Mutating a nanobody against a Chitinophaga RimI-like enzyme

The target is the ribosomal protein S18 acetylase RimI-like enzyme from Chitinophaga.

Target sequence: MNGAIYVRHVSVKDAAQVAALSAELGYPSTVKDTISYIQAIDKSICDVAYVAVSGETVVGWIHVLYTIRLECGPFCEIGGLVVARNAHGKGIGRLLIEKAKKWSAERNIDKLRVRTNVIREGAQAFYTKTGFIECKQQKVYEYTIGAETLSEKAAVENTKVSEQATGQQ

Starting binder, a nanobody numbered sequentially along its chain: EVQLVESGGGLVQAGGSLRLFCAASGFTFGNRPTAWLRQAPGKRREWVALILHPDHIAYADSVKDRFTISRDNAKNTVSLQMNSLKPEDTAIYFCARTYSGYLSLWGQGTQVTVSS

Folding the sequences together gives this model.
């Protein structure tokens, strides 16, 4: 035995596998960029990222952040959660969610929020099953700064969801 | 020039106390999230105390009830009072504060060594 699964903090050594998992979710990223993201999160006192590991294989990751909004004050947010498709059904997502809940509770924050694409029915069912309650839906708009100087064309949506999106209510 | 400088580290016997200070120059701490973290040899850096909102303080379980974080905006300092010190508290202690976007500013650290 044992493909025992454990959860630990992400490190730059995980970057290739983290990037591969992000691409499975539809958010492709280079290994170089993923290293940069991991380093930025590691240096932030308001973020954490964990990986779920089976042996030497990264089978999932979660990113959690602390933030504050003018209209509702402080909360924690899941910036992203992914589990490898070939590792679904093994409770990995629940293990990652429990780490996010603990991280939030240790900070005395009583709200943990997540946004998911409405067309991903499996994700919606998962969050409901793990105790989340749908509170709203929203549209995400993106504007690319400086695009008018080059082409005067519309902005391109970036993959970063959490802190630039202020539509949560 | 913007920097954080930690001080107050040193050698102390187990059961003793130390008070660490973090002084900011070139900016004020204000209400921005601020933390003390530590790194023991061969171990990952871990947080020990946080101020996330002006009134929102949290401690790691390993230091709860022994350490106290406080911010003195009049002196532009953040401090960590460490009581009932144990050998496992031996580490380099860092002060960090959010600075620009997601970036945090870090001090260079101060050594705390707890002898048995």
């Amino acid at each position: 035995m044992n493909g025992a699964i454990y959860v630990r903090h992400v490190s730059v050594k995980d970057a290739a596998q983290v990037a591969a998992l992000s691409a499975e979710l539809g958010y492709p990223s280079t290994v170089k960029d993923t290293i940069s993201y991991i380093q930025a999160i590691d240096k932030s006192i308001c973020d954490v990222a964990y990986v779920a590991v089976s042996g030497e294989t990264v089978v999932g990751w979660i990113h959690v952040l602390y933030t504050i909004r003018l209209e509702c004050g402080p909360f924690c947010e899941i910036g992203g959660l992914v589990v490898a498709r070939n590792a679904h059904g093994k409770g990995i997502g629940r293990l990652l969610i429990e780490k996010a809940k603990k991280w939030s509770a240790e900070r005395n924050i009583d709200k943990l929020r997540v946004r998911t694409n409405v067309i991903r029915e499996g994700a919606q069912a998962f969050y409901t099953k793990t105790g989340f309650i749908e509170c709203k839906q929203q549209k995400v708009y993106e504007y690319t700064i400086g695009a008018e100087t080059l082409s005067e064309k519309a902005a391109v949506e970036n993959t970063k969801v959490s802190e630039q999106a202020t539509g949560q209510q | 020039e913007v920097q954080l400088v930690e001080s107050g580290g040193g050698l102390v016997q187990a059961g003793g106390s130390l008070r660490l200070f973090c002084a900011a120059s070139g900016f004020t701490f204000g209400n921005r999230p601020t933390a003390w973290l530590r790194q023991a040899p061969g171990k990952r850096r871990e947080w020990v105390a946080l101020i996330l909102h002006p009134d929102h303080i949290a401690y790691a379980d390993s230091v709860k009830d022994r350490f106290t974080i406080s911010r003195d905006n009049a002196k532009n300092t953040v401090s960590l009072q460490m009581n009932s010190l144990k050998p496992e508290d031996t580490a380099i202690y860092f002060c960090a504060r959010t600075y620009s976007g997601y970036l945090s500013l870090w001090g260079q650290g101060t050594q705390v060594t707890v002898s048995s």

Every structure and binding outcome here comes from computer prediction, not from measurement.

1. What does A58Q do in the binder's CDR2, where A58 rests against target R107? Result: The mutant scores far below the parent sequence. It has no reliable placement on the target, so the contacts of Q58 are unknown. Glutamine is much longer than alanine and may not fit beside the arginine.

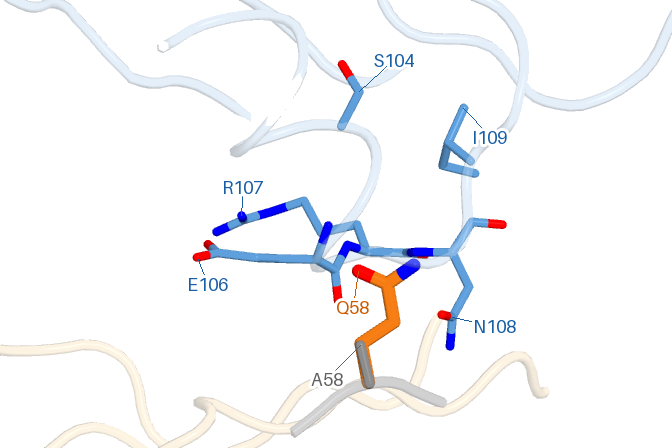
A58Q laid onto the parent's pose near target E106, R107 and N108, with the old side chain gray, the new one orange and target residues blue. Throughout, dashed lines are the polar contacts of just the one model drawn; the description keeps to bonds found in a majority of the models.

2. How do L52F, A96T and Y102K fare together? Binder L52 in CDR2 lies against target Y66 and R107. In CDR3, A96 grazes target I45, and Y102 grazes target S44 and D47. Result: The calculation strongly disfavors the combination and gives no dependable binding arrangement. A bulkier ring at 52 could crowd its neighbors, but the three effects cannot be separated.

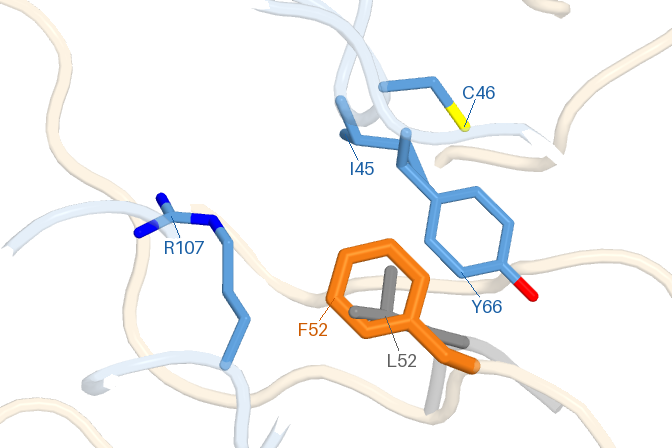
L52F with target I45, C46, Y66 and R107.

3. What happens with H56N in CDR2? Binder H56 hydrogen-bonds to the backbone of target R107 and N108 and also leans on N108. Result: Predicted affinity is higher, and this mutant becomes the parent sequence. N56 keeps the bond to the R107 backbone and hydrogen-bonds to N108. A compact amide, able both to donate and to accept hydrogen bonds, probably suits this polar end of a target helix better than the histidine ring does.

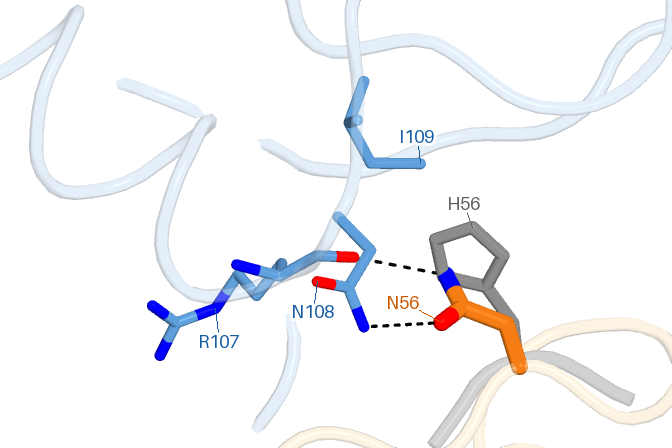
H56N with target R107, N108 and I109.

4. What is the effect of Y99E, at a CDR3 position with no lasting target contact? Result: The mutation is predicted to be very harmful in this parent, and the binder's position becomes uncertain. No lost side-chain contact explains this. Any effect on loop shape or charge may depend on the surrounding sequence.

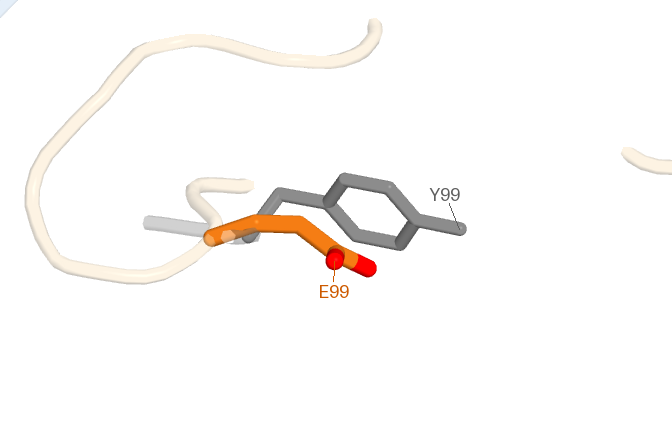
Y99E, with no target residue close enough to draw.

5. How does the binder respond to A35S in CDR1, where A35 sits against target I45? Result: The mutant is far inferior by the score, and no trustworthy complex emerges. Serine adds only a hydroxyl, but a polar group beside a hydrophobic isoleucine may lose its water without finding another hydrogen-bond partner.

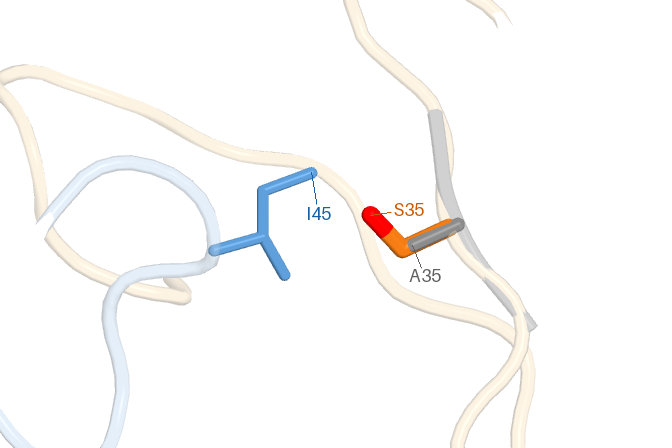
A35S laid onto the parent's pose beside target I45.

6. What follows from L50M in CDR2, where the leucine contacts target R107? Result: The mutation is predicted to be harmless but no improvement, so the parent sequence keeps L50. M50 still meets R107 and also reaches target I45. A flexible nonpolar chain seems able to stand in for leucine here, and the added contact brings no clear benefit.

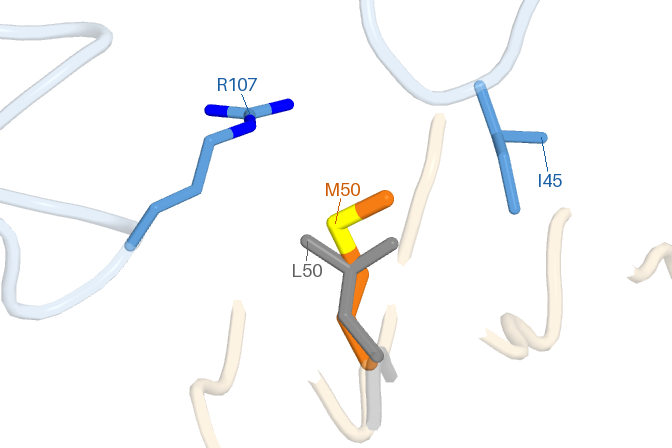
L50M with target I45 and R107.

7. What do R32A, P54G and T98A do as a set? Binder R32 in CDR1 and P54 in CDR2 have no stable target contact, while T98 in CDR3 presses on target I45. Result: The mutant scores above the parent sequence, and all three mutations are carried forward. A32 and G54 also make no stable contact, A98 lightly touches target I45 and C46, and binder H53 now rests against target Y66. Glycine may let CDR2 settle its neighboring histidine more snugly, and alanine may suit the nonpolar I45, but no single mutation can be credited.

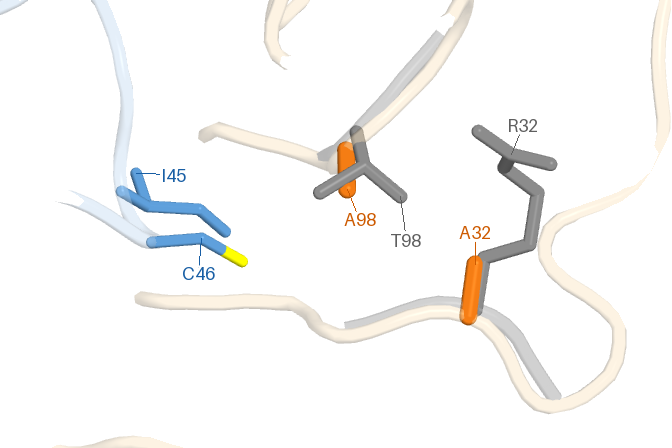
T98A and R32A with target I45 and C46.

8. What comes of combining A35S, L50F and I57F? Binder A35 contacts target I45, L50 contacts target R107, and the backbone of I57 in CDR2 hydrogen-bonds to target N108. Result: Predicted affinity is much lower. S35 stays against I45, F50 meets both I45 and R107, and F57 keeps the backbone bond. Binder P33 gains contact with target Y66, and binder W47 and A58 with R107, but framework R44 loses its hydrogen bond to target H9. More contact evidently need not mean a better fit. A35S is a suspect because it scores poorly alone in an earlier parent, though the two rings may contribute.

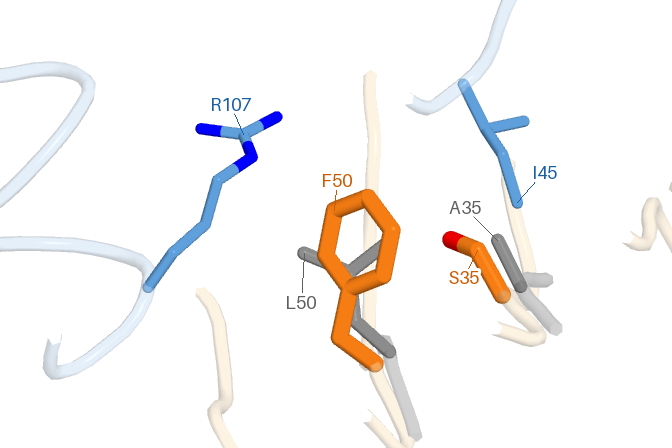
L50F and A35S with target I45 and R107.

9. Where do P33E, A35Y and H53V lead? In CDR1, binder P33 lies against target C46 and A35 against I45. In CDR2, H53 contacts target Y66 and I68 and hydrogen-bonds to Y66 through both backbone and side chain. Result: This mutant falls far below the parent sequence in score, with no settled position on the target. Glutamate brings charge to a nonpolar contact, tyrosine needs far more room than alanine, and valine has no side-chain hydrogen bonding. Any of these could be responsible.

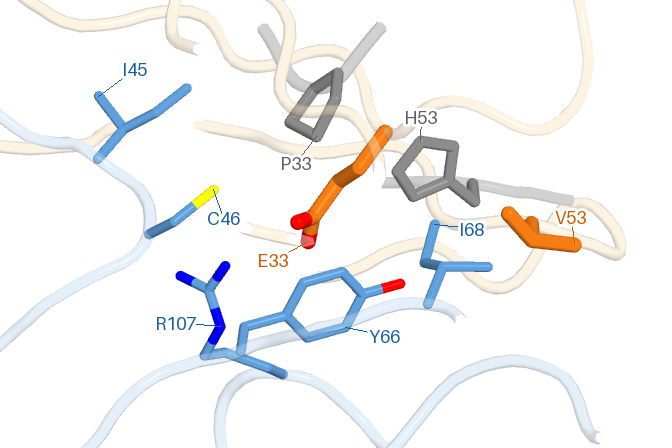
P33E and H53V with target I45, C46, Y66, I68 and R107.

10. What does the pair L50I and L52I do in CDR2? Both binder leucines contact target R107, and L52 also contacts target Y66. Result: The pair is heavily disfavored by the calculation. I52 keeps its partners, but I50 leaves R107 and only brushes target I45. Binder H53 loses its hydrogen bonds to Y66, and R44 its bond to target H9, although binder P33 now meets Y66 and A58 meets R107. Isoleucine matches leucine in size but branches closer to the backbone, so shape probably matters here along with hydrophobicity.

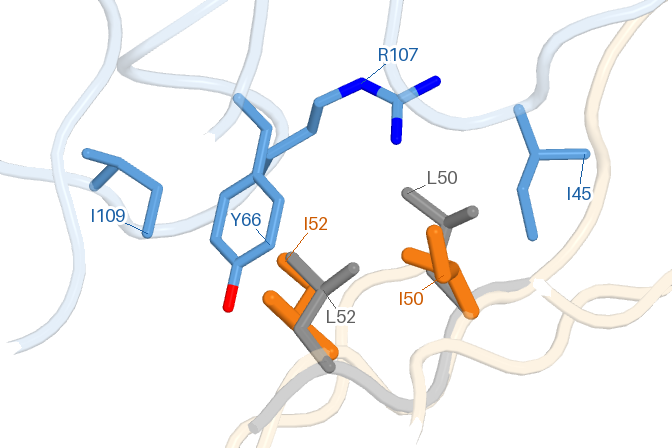
L52I and L50I with target I45, Y66, R107 and I109.

11. How does G101S play out in CDR3, where the glycine has no persistent target contact? Result: The mutant scores about level with the parent sequence and is not kept. S101 makes no persistent contact either, and neighboring binder Y102 loses its contact with target A40. The loop seems to tolerate a small side chain here, and that contact appears dispensable.

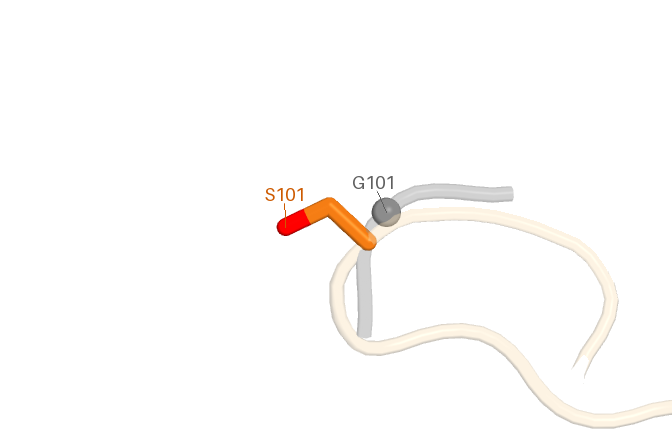
G101S, with no target residue within drawing range.

12. What is the outcome of R97K, Y102F and S104W, all in CDR3? Binder R97 just reaches target I45. Y102 rests on target A40 and hydrogen-bonds through its own backbone to target S44, while S104 hydrogen-bonds to the I45 backbone. Result: The mutant is inferior by the score. K97 and F102 hold no steady contact. W104 spreads over target K43, S44, I45 and C46 and hydrogen-bonds to S44, and binder L37 gains contact with I45. The broad tryptophan contact may not repay the lost hydrogen bonds of S104 and Y102, though the mutations are not tested separately.

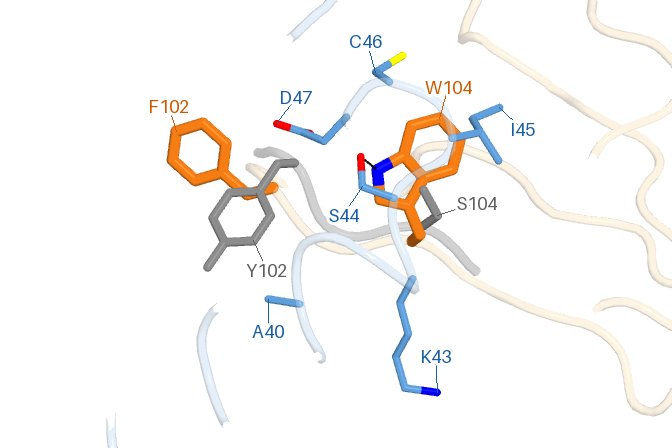
S104W and Y102F with target A40, K43, S44, I45, C46 and D47.

13. What does Y102R do on its own, replacing the binder tyrosine that contacts target A40 and bonds through its backbone to S44? Result: Predicted affinity drops sharply, and the binder cannot be placed with confidence. Since the A40 contact is lost at little cost in G101S, it is unlikely to be the whole explanation. The tyrosine may help hold CDR3 in shape, in a way a flexible, charged arginine does not.

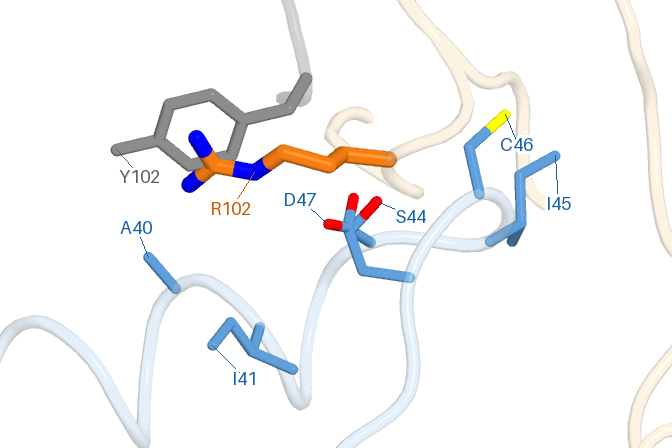
Y102R laid onto the parent's pose near target A40, S44, I45 and D47.

14. What about N56D in CDR2, where binder N56 hydrogen-bonds to the backbone of target R107 and to N108? Result: The parent sequence is far superior by the score. D56 touches and hydrogen-bonds to N108, but the bond to the R107 backbone disappears, as does the side-chain bond from binder H53 to target Y66. Histidine and asparagine can both donate a hydrogen bond to a backbone carbonyl, whereas charged aspartate cannot. That difference likely outweighs the near-identical shape.

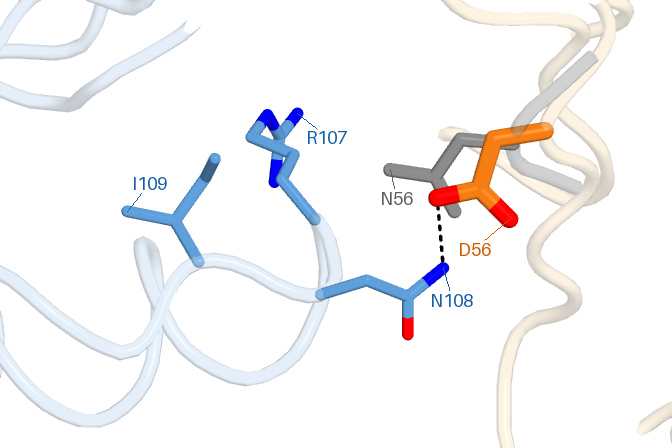
N56D with target R107, N108 and I109.

15. How do L52W, A98F and Y102L perform together? Binder L52 lies against target Y66 and R107, A98 skims target I45 and C46, and Y102 engages target A40 and S44. Result: The set is predicted to be highly harmful, and no convincing complex is found. Large rings at 52 and 98 may overfill their spaces, and losing the tyrosine may unsettle CDR3, but the individual costs are unknown.

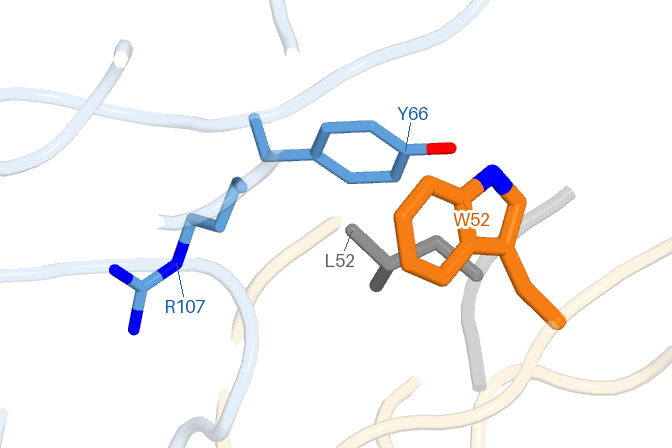
L52W laid onto the parent's pose beside target Y66 and R107.

16. What happens when Y99E is paired with L103K, at two CDR3 positions without regular target contact? Result: The calculation favors this mutant, and both mutations are kept. Neither E99 nor K103 makes regular contact, but binder A98 now sits more firmly against target I45. The opposite charges might help organize the loop. Y99E alone scores far below a parent that lacks R32A, P54G and T98A, so the reversal could reflect K103, that changed background or both.

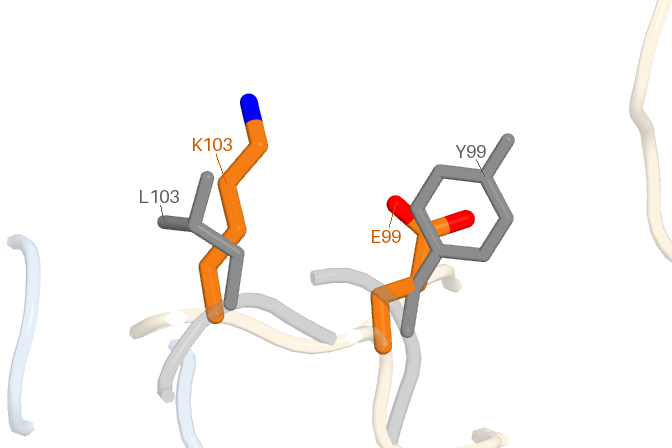
L103K and Y99E, with no target residue near enough to show.

The best design overall carries R32A, P54G, H56N, T98A, Y99E and L103K. It scores far above the starting binder, and its interface is predicted with confidence.

Final sequence: EVQLVESGGGLVQAGGSLRLFCAASGFTFGNAPTAWLRQAPGKRREWVALILHGDNIAYADSVKDRFTISRDNAKNTVSLQMNSLKPEDTAIYFCARAESGYKSLWGQGTQVTVSS

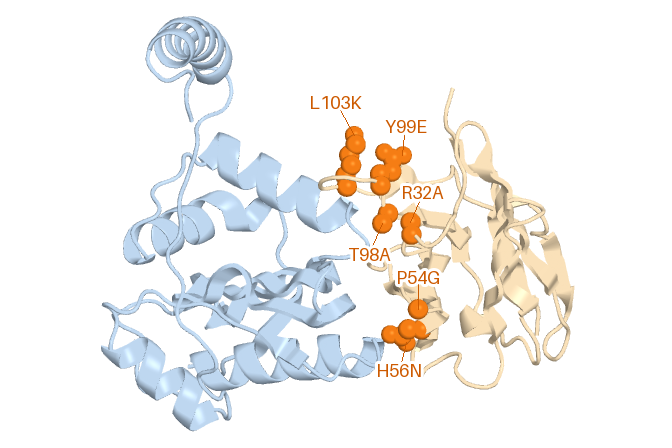
The whole final complex, with the target pale blue, the binder pale orange and side chains that differ from the start as orange spheres.

The predictions favor a close, largely nonpolar fit around target I45 and C46, supplied by binder P33, A35 and A98, with S104 hydrogen-bonding to the I45 backbone. Framework residues extend this surface in the final model. Binder W106 covers target K43 and I45, R44 and R45 form salt bridges with target D42, and W47 meets target E106. These framework positions are not varied, so their roles rest on the model alone.

Around target Y66, I68, R107 and N108, the predictions favor leucine or methionine at binder position 50, leucine at 52, a hydrogen-bonding histidine at 53, a neutral donor such as asparagine at 56 and a small alanine at 58. In CDR3 they favor keeping Y102, while E99 is supported only together with K103 in the final background.

The clearest mutations to avoid, each strongly disfavored alone, are A35S, N56D, A58Q and Y102R. Aromatic residues at 50, 52 and 98, and isoleucine at 50 and 52, are also doubtful, though they appear only in combinations. Overall, the calculation favors well-fitted side chains and preserved hydrogen bonds over added bulk.